Mutating a minibinder against an FCP1 homology domain-containing protein

The target was an FCP1 homology domain-containing protein from Eubacteriales.

Target sequence: MTVIFLDIDGVLCTPLSVRLNWLFRRPMERPFFDPIALGLLRRLVRRTGARVVLSSSWRYSFEDDDPFMQAIRDHFYRTLEANGTPVWDLAPILGRSKGEEIAAWLEQHPGAGFVILDDRPDEFTGTPALKARLVEVDSMRGLRRRDFRQALDLLAGVAPGV

Starting binder sequence: MYKMAKGLFDDHVLDRGADLSDPEAMAAFAADARREVDRRLGPGASEEKRVAAMKHLEVVLKLLHQEFMRYYAQ

Structure prediction before any mutation:
């Protein structure tokens, strides 16, 4: 089984998506996500057969009972489903670093191949084995072609390029 | 949690004009946020529950700040 641990902020929510949401006057609960990033995520899933495991801090808001927060959650799930990259699972919500939460998920799924798409390498300081699987996305751009190539290389068992 | 986070945001940013990019304004906001989280969780809550609540708050604040900047940035 192959999985992609996916962040949202800095990866799918990017300066481009902010600009598009302003331009198209998108309501807060139904934003556009970065279409370049979504397209690259779709290609990565199609090329690898990977399933998406959400590791974003957004997970912490998903149990909020406010209808506004539920609308945002549902919109995000529908967006990923429509993109052909549905959220398959969530990393466990433990009140700990993303690295620790991803490690906990992997303990329950031994032998899973994986890559991590995230803009915050500091979340992985305490889990250095996971840092070798981290594609460090530039949050000022979002998920882009360089990140896509690095993720492909990691999932193919090739060491990432310089 | 949304309603609590929005109340704090409206009080600090909209009513008092705080700029959360200023470290002192952010520190005052964070102190109020911690007090409200502790009040809601109660005295017996684990550190993991407090961290989870603060992460939940951060998600909401990011959404509110992006909406605020839409009106400010054109």
């Amino acid at each position: 089984m192959t999985v992609i641990f996916l962040d949202i902020d800095g990866v799918l929510c990017t300066p481009l998506s902010v600009r598009l949401n302003w331009l198209f006057r998108r309501p807060m609960e139904r934003p556009f996500f970065d279409p370049i990033a979504l397209g690259l995520l779709r290609r990565l899933v199609r090329r690898t057969g990977a399933r998406v495991v959400l590791s974003s801090s957004w997970r912490y808001s998903f149990e909020d009972d406010d209808p506004f927060m539920q609308a945002i959650r549902d919109h995000f799930y529908r967006t990923l489903e429509a993109n052909g990259t549905p959220v398959w699972d969530l990393a466990p919500i433990l009140g700990r670093s993303k690295g620790e939460e991803i490690a906990a998920w992997l303990e329950q799924h031994p032998g899973a191949g994986f890559v991590i798409l995230d803009d915050r390498p500091d979340e992985f300081t305490g889990t250095p084995a996971l840092k070798a699987r981290l594609v460090e996305v530039d949050s000022m751009r979002g998920l882009r072609r360089r990140d896509f190539r690095q993720a492909l290389d990691l999932l193919a068992g090739v060491a990432p390029g310089v | 949690m949304y309603k609590m986070a929005k109340g704090l945001f409206d009080d600090h940013v909209l009513d008092r004009g705080a700029d959360l990019s200023d470290p002192e304004a952010m520190a005052a906001f964070a102190a109020d946020a911690r007090r409200e989280v502790d009040r809601r969780l109660g005295p017996g809550a684990s550190e993991e529950k407090r961290v989870a609540a603060m992460k939940h708050l951060e998600v909401v604040l990011k959404l509110l700040h992006q909406e605020f900047m839409r009106y400010y940035a054109q």

All structures and binding outcomes here are model predictions, and experiments might show something different.

1. The first candidate changed the binder's Y to H at position 2, E to N at 48 and K to F at 55. Y2 had lain against target D66, F68 and M69, E48 had formed a salt bridge with target R96, and K55 had touched target Y60 and hydrogen-bonded to the R96 backbone. The result was a far poorer predicted binder with no reliable pose, so the start remained the working design. Losing both links to R96 while shrinking an aromatic ring may have been too much.

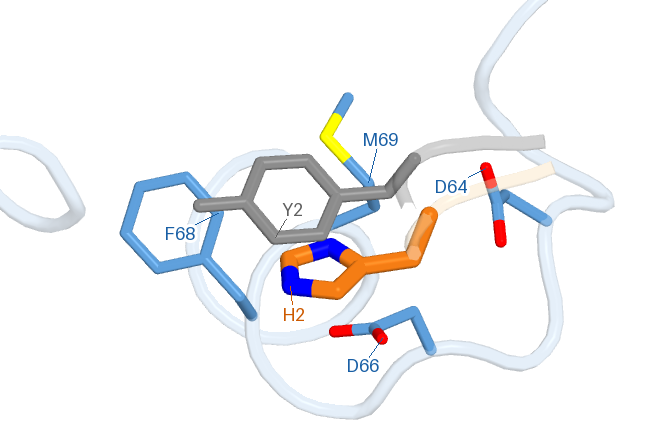
Y to H at position 2, overlaid on the starting pose near target D64, D66, F68 and M69, with the old side chain gray, the new one orange and target residues blue. Throughout, dashed lines are the polar contacts of just the one model drawn; a bond that most other predictions lack is treated as absent in the text.

2. This candidate mutated V to N at position 51, A to W at 52 and K to F at 55. V51 had rested on target G95, while A52 and K55 had both met target Y60. It was a much poorer predicted binder, and its placement was uncertain. Two added rings may have crowded Y60, and phenylalanine could not supply lysine's hydrogen bond.

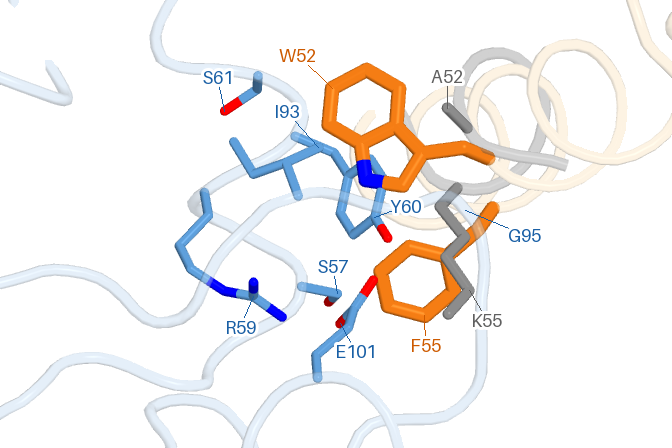
A to W at 52 and K to F at 55, overlaid on the starting pose near target Y60, I93 and G95.

3. Next came Y to Q at position 2, K to E at 3 and V to A at 59. Y2 had covered target F68 and M69, K3 had grazed target D66, and V59 had sat against target S57, W58 and S61. A far poorer predicted binder emerged, without a dependable pose. Plausibly, it gave up nonpolar surface at two sites while putting a negative charge beside an aspartate.

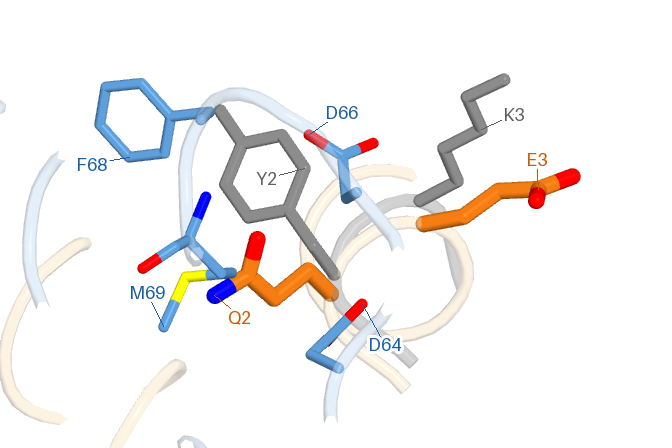
Y to Q at 2 and K to E at 3, overlaid on the starting pose near target D64, D66, F68 and M69.

4. The mutations were E to Q at position 48, V to Y at 59 and A to L at 73. E48 had paired with target R96, V59 had contacted target S57, W58 and S61, and A73 had no lasting contact. This was a poorer predicted binder. Neutral Q48 only brushed R96, and L73 stayed clear. Y59 reached target M69 but left S57, and binder H56 traded its hydrogen bond to the target Y60 backbone for one to S61. The lost salt bridge or the bulky ring could have been responsible.

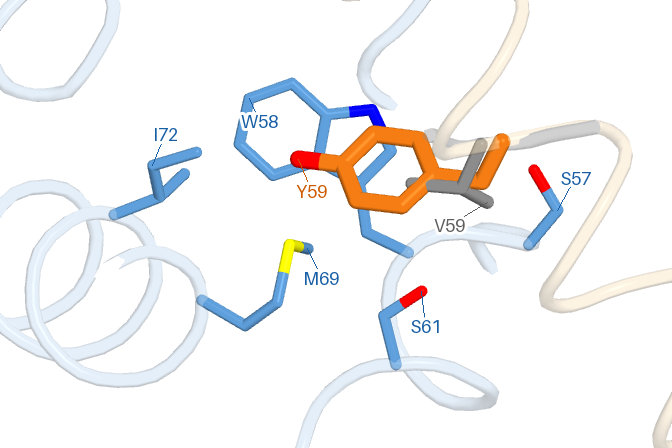
V to Y at 59, with target S57, W58, S61 and M69.

5. Three side chains were shortened: M to S at position 1, V to A at 60 and R to A at 70. M1 had made a backbone hydrogen bond to target D64, V60 had touched target M69, and R70 had met target W22 and bonded to the R26 backbone. The candidate proved a poorer predicted binder. S1 and A60 hardly reached their partners, A70 had no steady contact, and binder H56 lost its bond to target Y60. These scattered losses probably added up.

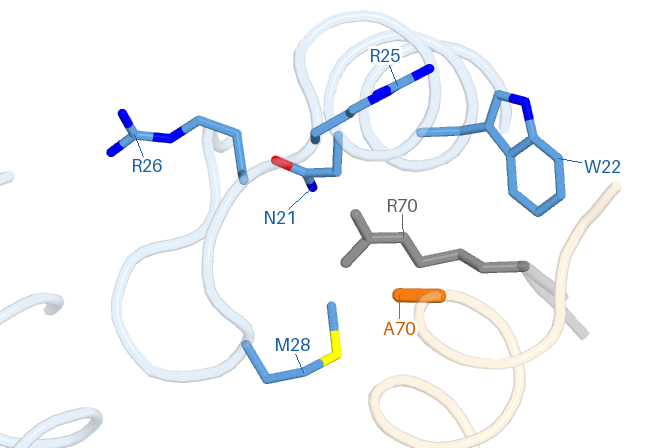
R to A at 70, with target W22, R26 and M28.

6. This candidate combined K to R at position 3, K to W at 55 and E to Y at 67. K3 had just reached target D66, K55 had engaged target Y60 and the R96 backbone, and E67 had leaned on target M28. It was a far better predicted binder and became the working design. R3 formed a salt bridge with D66, W55 lay against target S57 and Y60, and Y67 only skimmed M28, while binder V59 lost contact with target W58. Arginine's long reach and broad charged tip may have suited D66, although no mutation was tested alone.

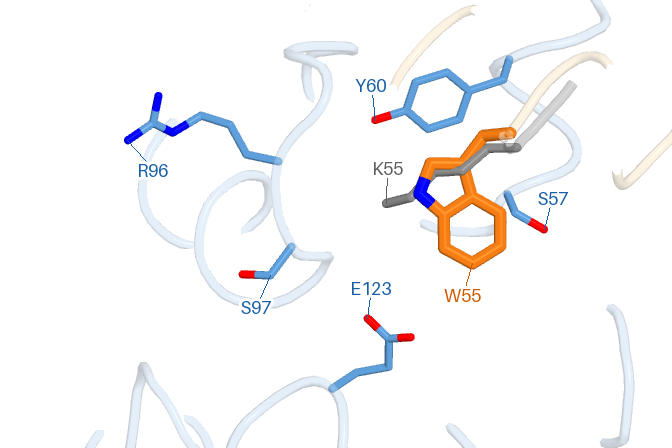
K to W at 55, with target S57, Y60 and R96.

7. The new working design received V to L at position 60, K to Q at 62 and Y to A at 71. V60 had touched target M69, K62 had formed a salt bridge with target D9, and Y71 had grazed target M28. The outcome was a far poorer predicted binder that could not be placed reliably. Glutamine removed the charge facing D9, and leucine may have fitted badly beside M69.

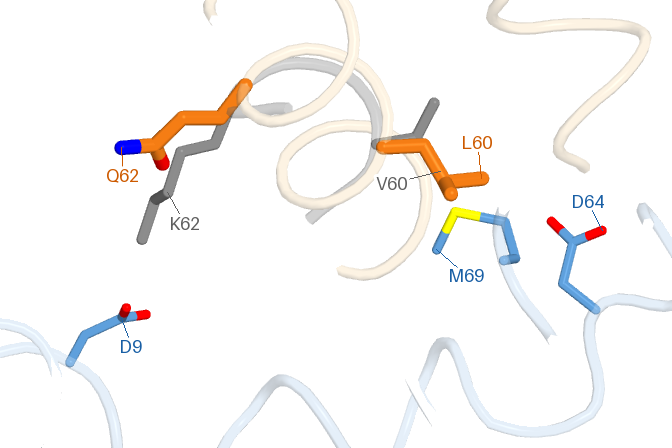
V to L at 60 and K to Q at 62, overlaid on the working design's pose near target D9, D64 and M69.

8. Here the mutations were M to F at position 1, L to W at 63 and Y to E at 67. L63 had nestled against target M69 and I72, whereas M1 and Y67 had only brushed target D64 and M28, respectively. This made a much poorer predicted binder, with no trustworthy pose. The starting design had accommodated E67, so suspicion fell more on the new rings, especially tryptophan in a space filled by leucine.

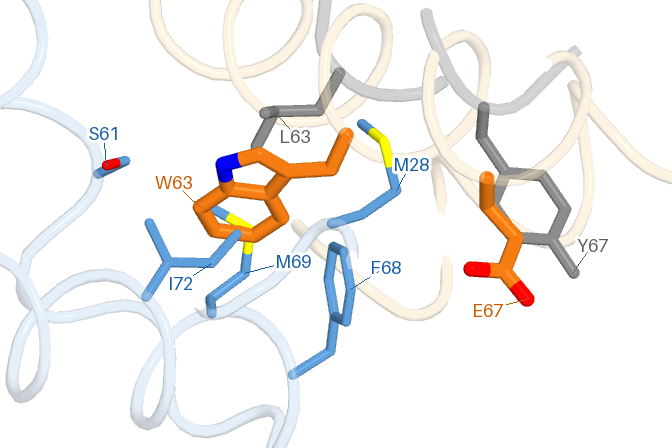
L to W at 63 and Y to E at 67, overlaid on the working design's pose near target M28, F68, M69 and I72.

9. The next candidate carried M to L at position 1, E to L at 48 and R to D at 70. M1 had been in faint contact with target D64, E48 had paired with target R96, and R70 had touched target M28 and bonded to the R26 backbone. It was a far poorer predicted binder of uncertain placement. Leucine cannot form a salt bridge and aspartate cannot donate arginine's hydrogen bond, so two polar links were probably lost together.

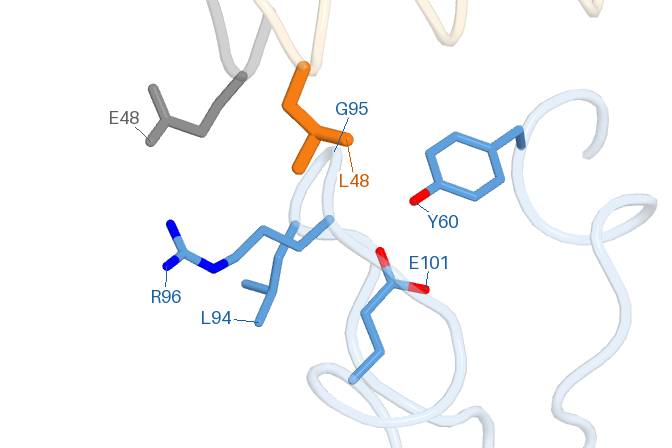
E to L at 48, overlaid on the working design's pose near target L94, G95 and R96.

10. This candidate changed M to N at position 1, Y to N at 2 and A to L at 52. M1 had grazed target D64, Y2 had bonded to it through the backbone and covered target D66, F68 and M69, and A52 had rested on target Y60. Again the result was a far poorer predicted binder without a settled pose. Small, polar asparagine was probably a weak substitute for the ring, and leucine may have crowded Y60.

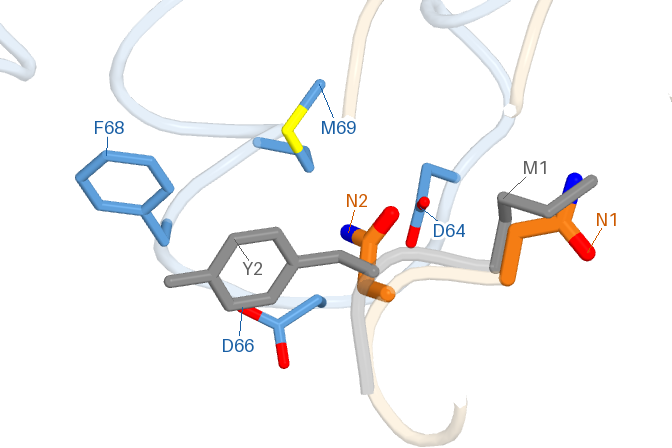
M to N at 1 and Y to N at 2, overlaid on the working design's pose near target D64, D66, F68 and M69.

11. The mutations were E to S at position 48, V to L at 51 and H to I at 56. E48 had paired with target R96 and V51 had touched target G95. H56 had sat among target Y60, S61 and D64, hydrogen-bonding to D64. The candidate was a much poorer predicted binder, and no reliable pose emerged. Isoleucine's side chain cannot hydrogen-bond, so D64 likely lost a partner just as R96 did.

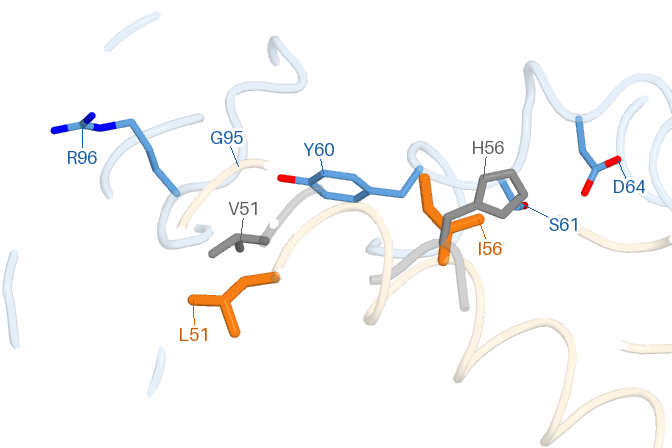
H to I at 56 and V to L at 51, overlaid on the working design's pose near target Y60, S61, D64 and G95.

12. Next were A to E at position 52, H to L at 56 and R to K at 70. A52 had met target Y60, H56 had bonded to target D64, and R70 had contacted target M28 and the R26 backbone. Together they gave a far poorer predicted binder with an unresolved pose. Lysine kept the charge at 70, so a nonpolar residue facing D64 or an acid pressed against Y60 seemed likelier causes.

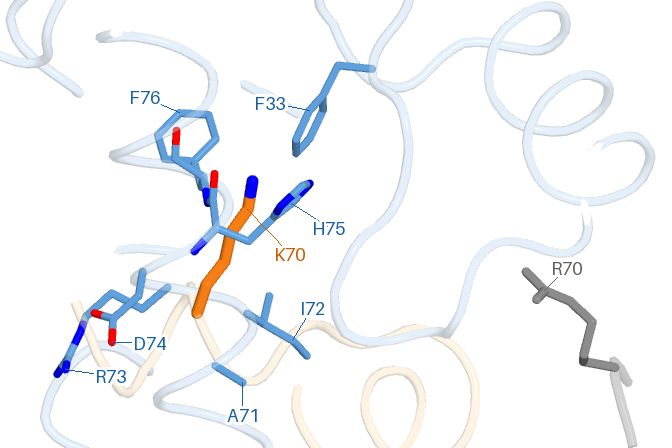
R to K at 70, overlaid on the working design's pose, with target F33, I72, R73 and F76.

13. This candidate mutated A to V at position 52, K to Y at 62 and Q to L at 66. A52 had lain on target Y60, K62 had paired with target D9, and Q66 had skimmed target M28. It too was a far poorer predicted binder, lacking a credible pose. Tyrosine offered D9 no positive charge, and even valine may have been too bulky at 52.

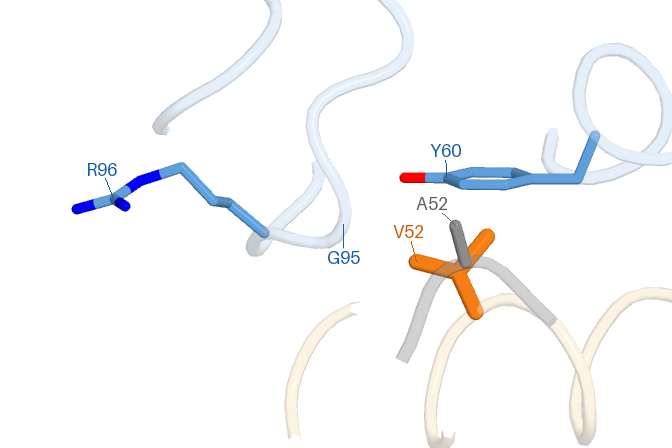
A to V at 52, overlaid on the working design's pose near target Y60, G95 and R96.

14. The mutations were D to E at position 38, E to R at 47 and W to K at 55. Neither D38 nor E47 had steadily touched the target, while W55 had lain against target S57 and Y60. The candidate was a better predicted binder and became the working design, keeping R3 and Y67. The restored K55 contacted Y60 and regained its hydrogen bond to the target R96 backbone, which suggested that tryptophan had not been essential to the earlier gain. E38 and R47 made no lasting target contacts, though they may have helped indirectly.

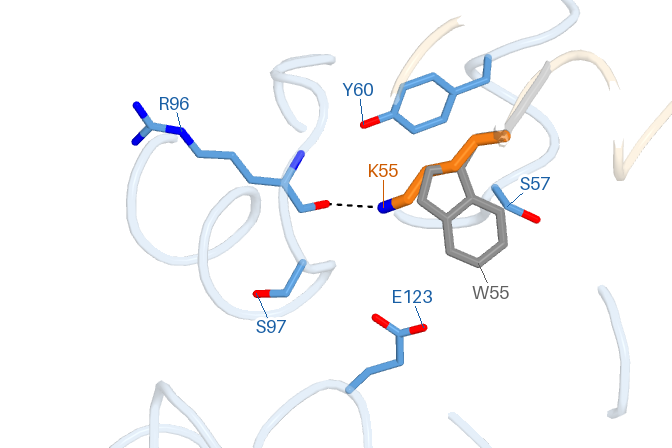
W to K at 55, with target S57, Y60 and R96.

15. This working design received Y to A at position 2, R to L at 3 and K to R at 55. Y2 had covered target D66, F68 and M69, R3 had paired with D66, and K55 had engaged target Y60 and R96. A far poorer predicted binder resulted. A2 lost F68 and L3 lost the salt bridge, although binder K6 now paired with D66. R55 kept lysine's contacts and added a salt bridge to target E123, while binder H56 lost its bond to Y60. The new charge pairs apparently could not offset the losses.

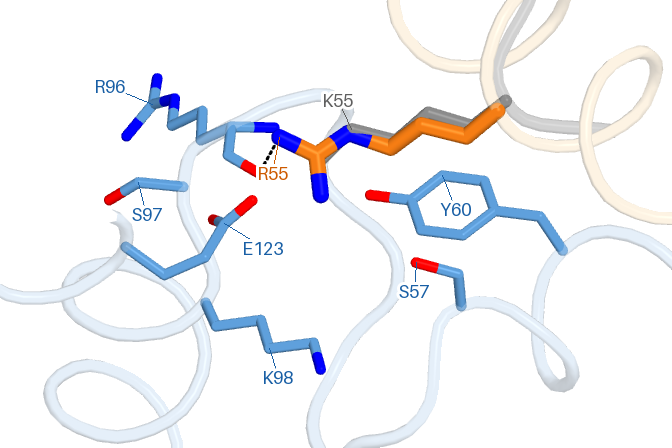
K to R at 55, with target Y60, R96 and E123.

16. Three hydrophobic mutations followed: A to F at position 52, K to I at 55 and L to I at 63. A52 and K55 had shared target Y60, K55 had bonded to the target R96 backbone, and L63 had touched target M69 and I72. This was a much poorer predicted binder. F52, I55 and I63 added contacts with target I93, S57 and F68, respectively, but the bond to R96 vanished, as did binder H56's bond to Y60. The extra bulk may have disturbed the fit around Y60.

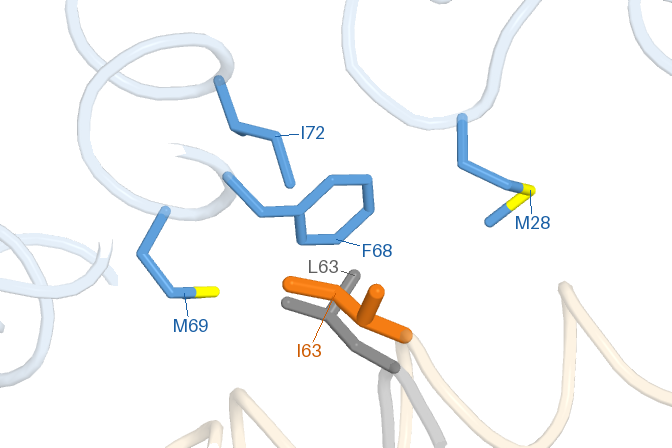
L to I at 63, with target F68, M69 and I72.

17. The candidate combined M to S at position 1, E to W at 48 and R to Q at 70. M1 had made a backbone hydrogen bond to target D64, E48 had paired with target R96, and R70 had bonded to the target R26 backbone. It turned out a far poorer predicted binder. Q70 kept its bond and gained target N21 and W22, but S1 only grazed D64 and W48 only grazed target L94. Binder H56 also switched a hydrogen bond from target Y60 to S61. The missing salt bridge was a plausible contributor.

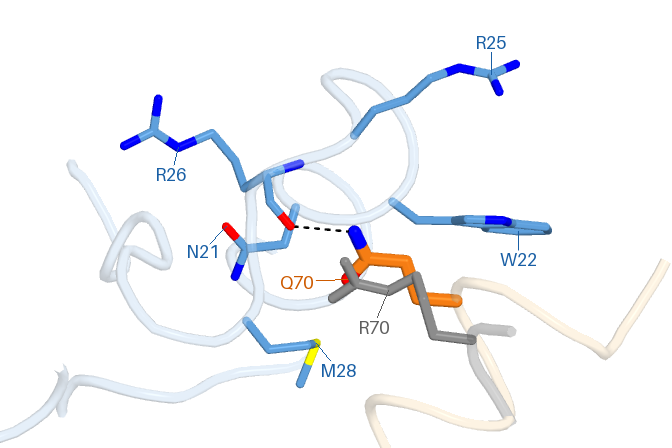
R to Q at 70, with target N21, W22 and R26.

18. Here the mutations were Y to F at position 2, A to R at 52 and H to Q at 56. Y2 had contacted target D64, D66, F68 and M69, A52 had touched target Y60, and H56 had bridged Y60, S61 and D64. The result was a far poorer predicted binder. F2 kept all of tyrosine's contacts, and R52 gained target I93 and a salt bridge with target E63. However, Q56 held only Y60, and binder V60 lost M69. Giving up histidine's bond to D64 may have outweighed the additions.

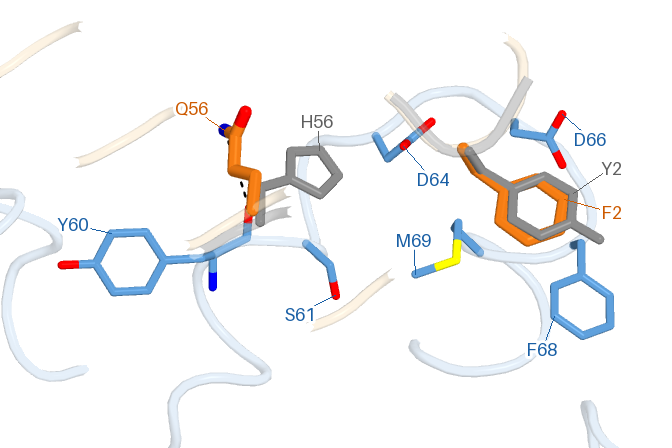
Y to F at 2 and H to Q at 56, with target Y60, S61, D64 and F68.

19. This candidate changed E to Q at position 48, Q to E at 66 and R to E at 70. E48 had paired with target R96, Q66 had rested on target M28, and R70 had bonded to the target R26 backbone. It was a poorer predicted binder. Q48 merely brushed target L94 and G95, E66 scarcely met M28, and E70 only grazed target W22. Both edges of the interface probably loosened.

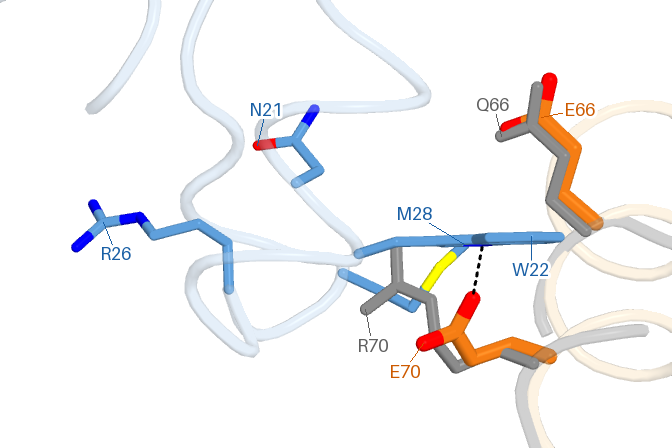
R to E at 70 and Q to E at 66, with target W22, R26 and M28.

The best design overall was candidate 14, a far better predicted binder than the start, with a confidently modelled interface. It retained K to R at position 3, D to E at 38, E to R at 47 and E to Y at 67.

Final binder sequence: MYRMAKGLFDDHVLDRGADLSDPEAMAAFAADARREVERRLGPGASREKRVAAMKHLEVVLKLLHQYFMRYYAQ

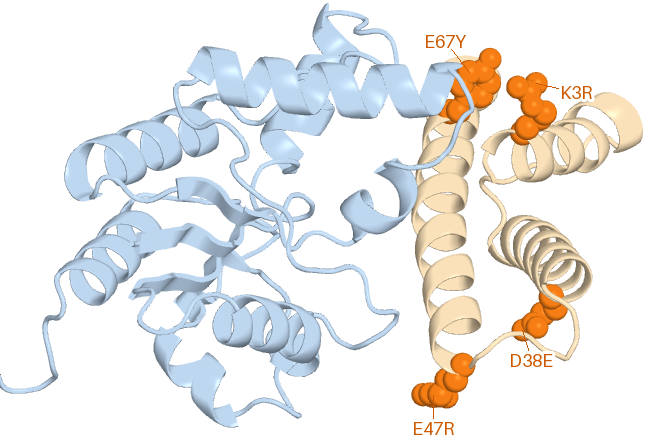
The final complex, with the target pale blue, the binder pale orange and side chains that differ from the start as orange spheres.

Because mutations always came in groups, the preferences of individual positions remain inferences. Near the binder's N terminus, the predictions favor an aromatic ring at position 2 against target F68 and M69, and arginine at 3 facing target D66. Along the third helix, they favor glutamate at 48 for target R96, histidine at 56 for target Y60 and D64, lysine at 62 for target D9, and arginine at 70 for the target R26 backbone. Position 55 accommodated lysine or tryptophan against target Y60, with lysine also bonding to the R96 backbone.

Between these polar links, the predictions favor compact nonpolar side chains: valine at 51 on target G95, alanine at 52 on target Y60, valine at 59 on target S61, and valine at 60 and leucine at 63 on target M69. They argue against enlarging position 52, removing the charges at 48 or 62, or replacing H56. Added contacts alone were not enough, since several candidates gained new ones while losing established bonds and were poorer predicted binders.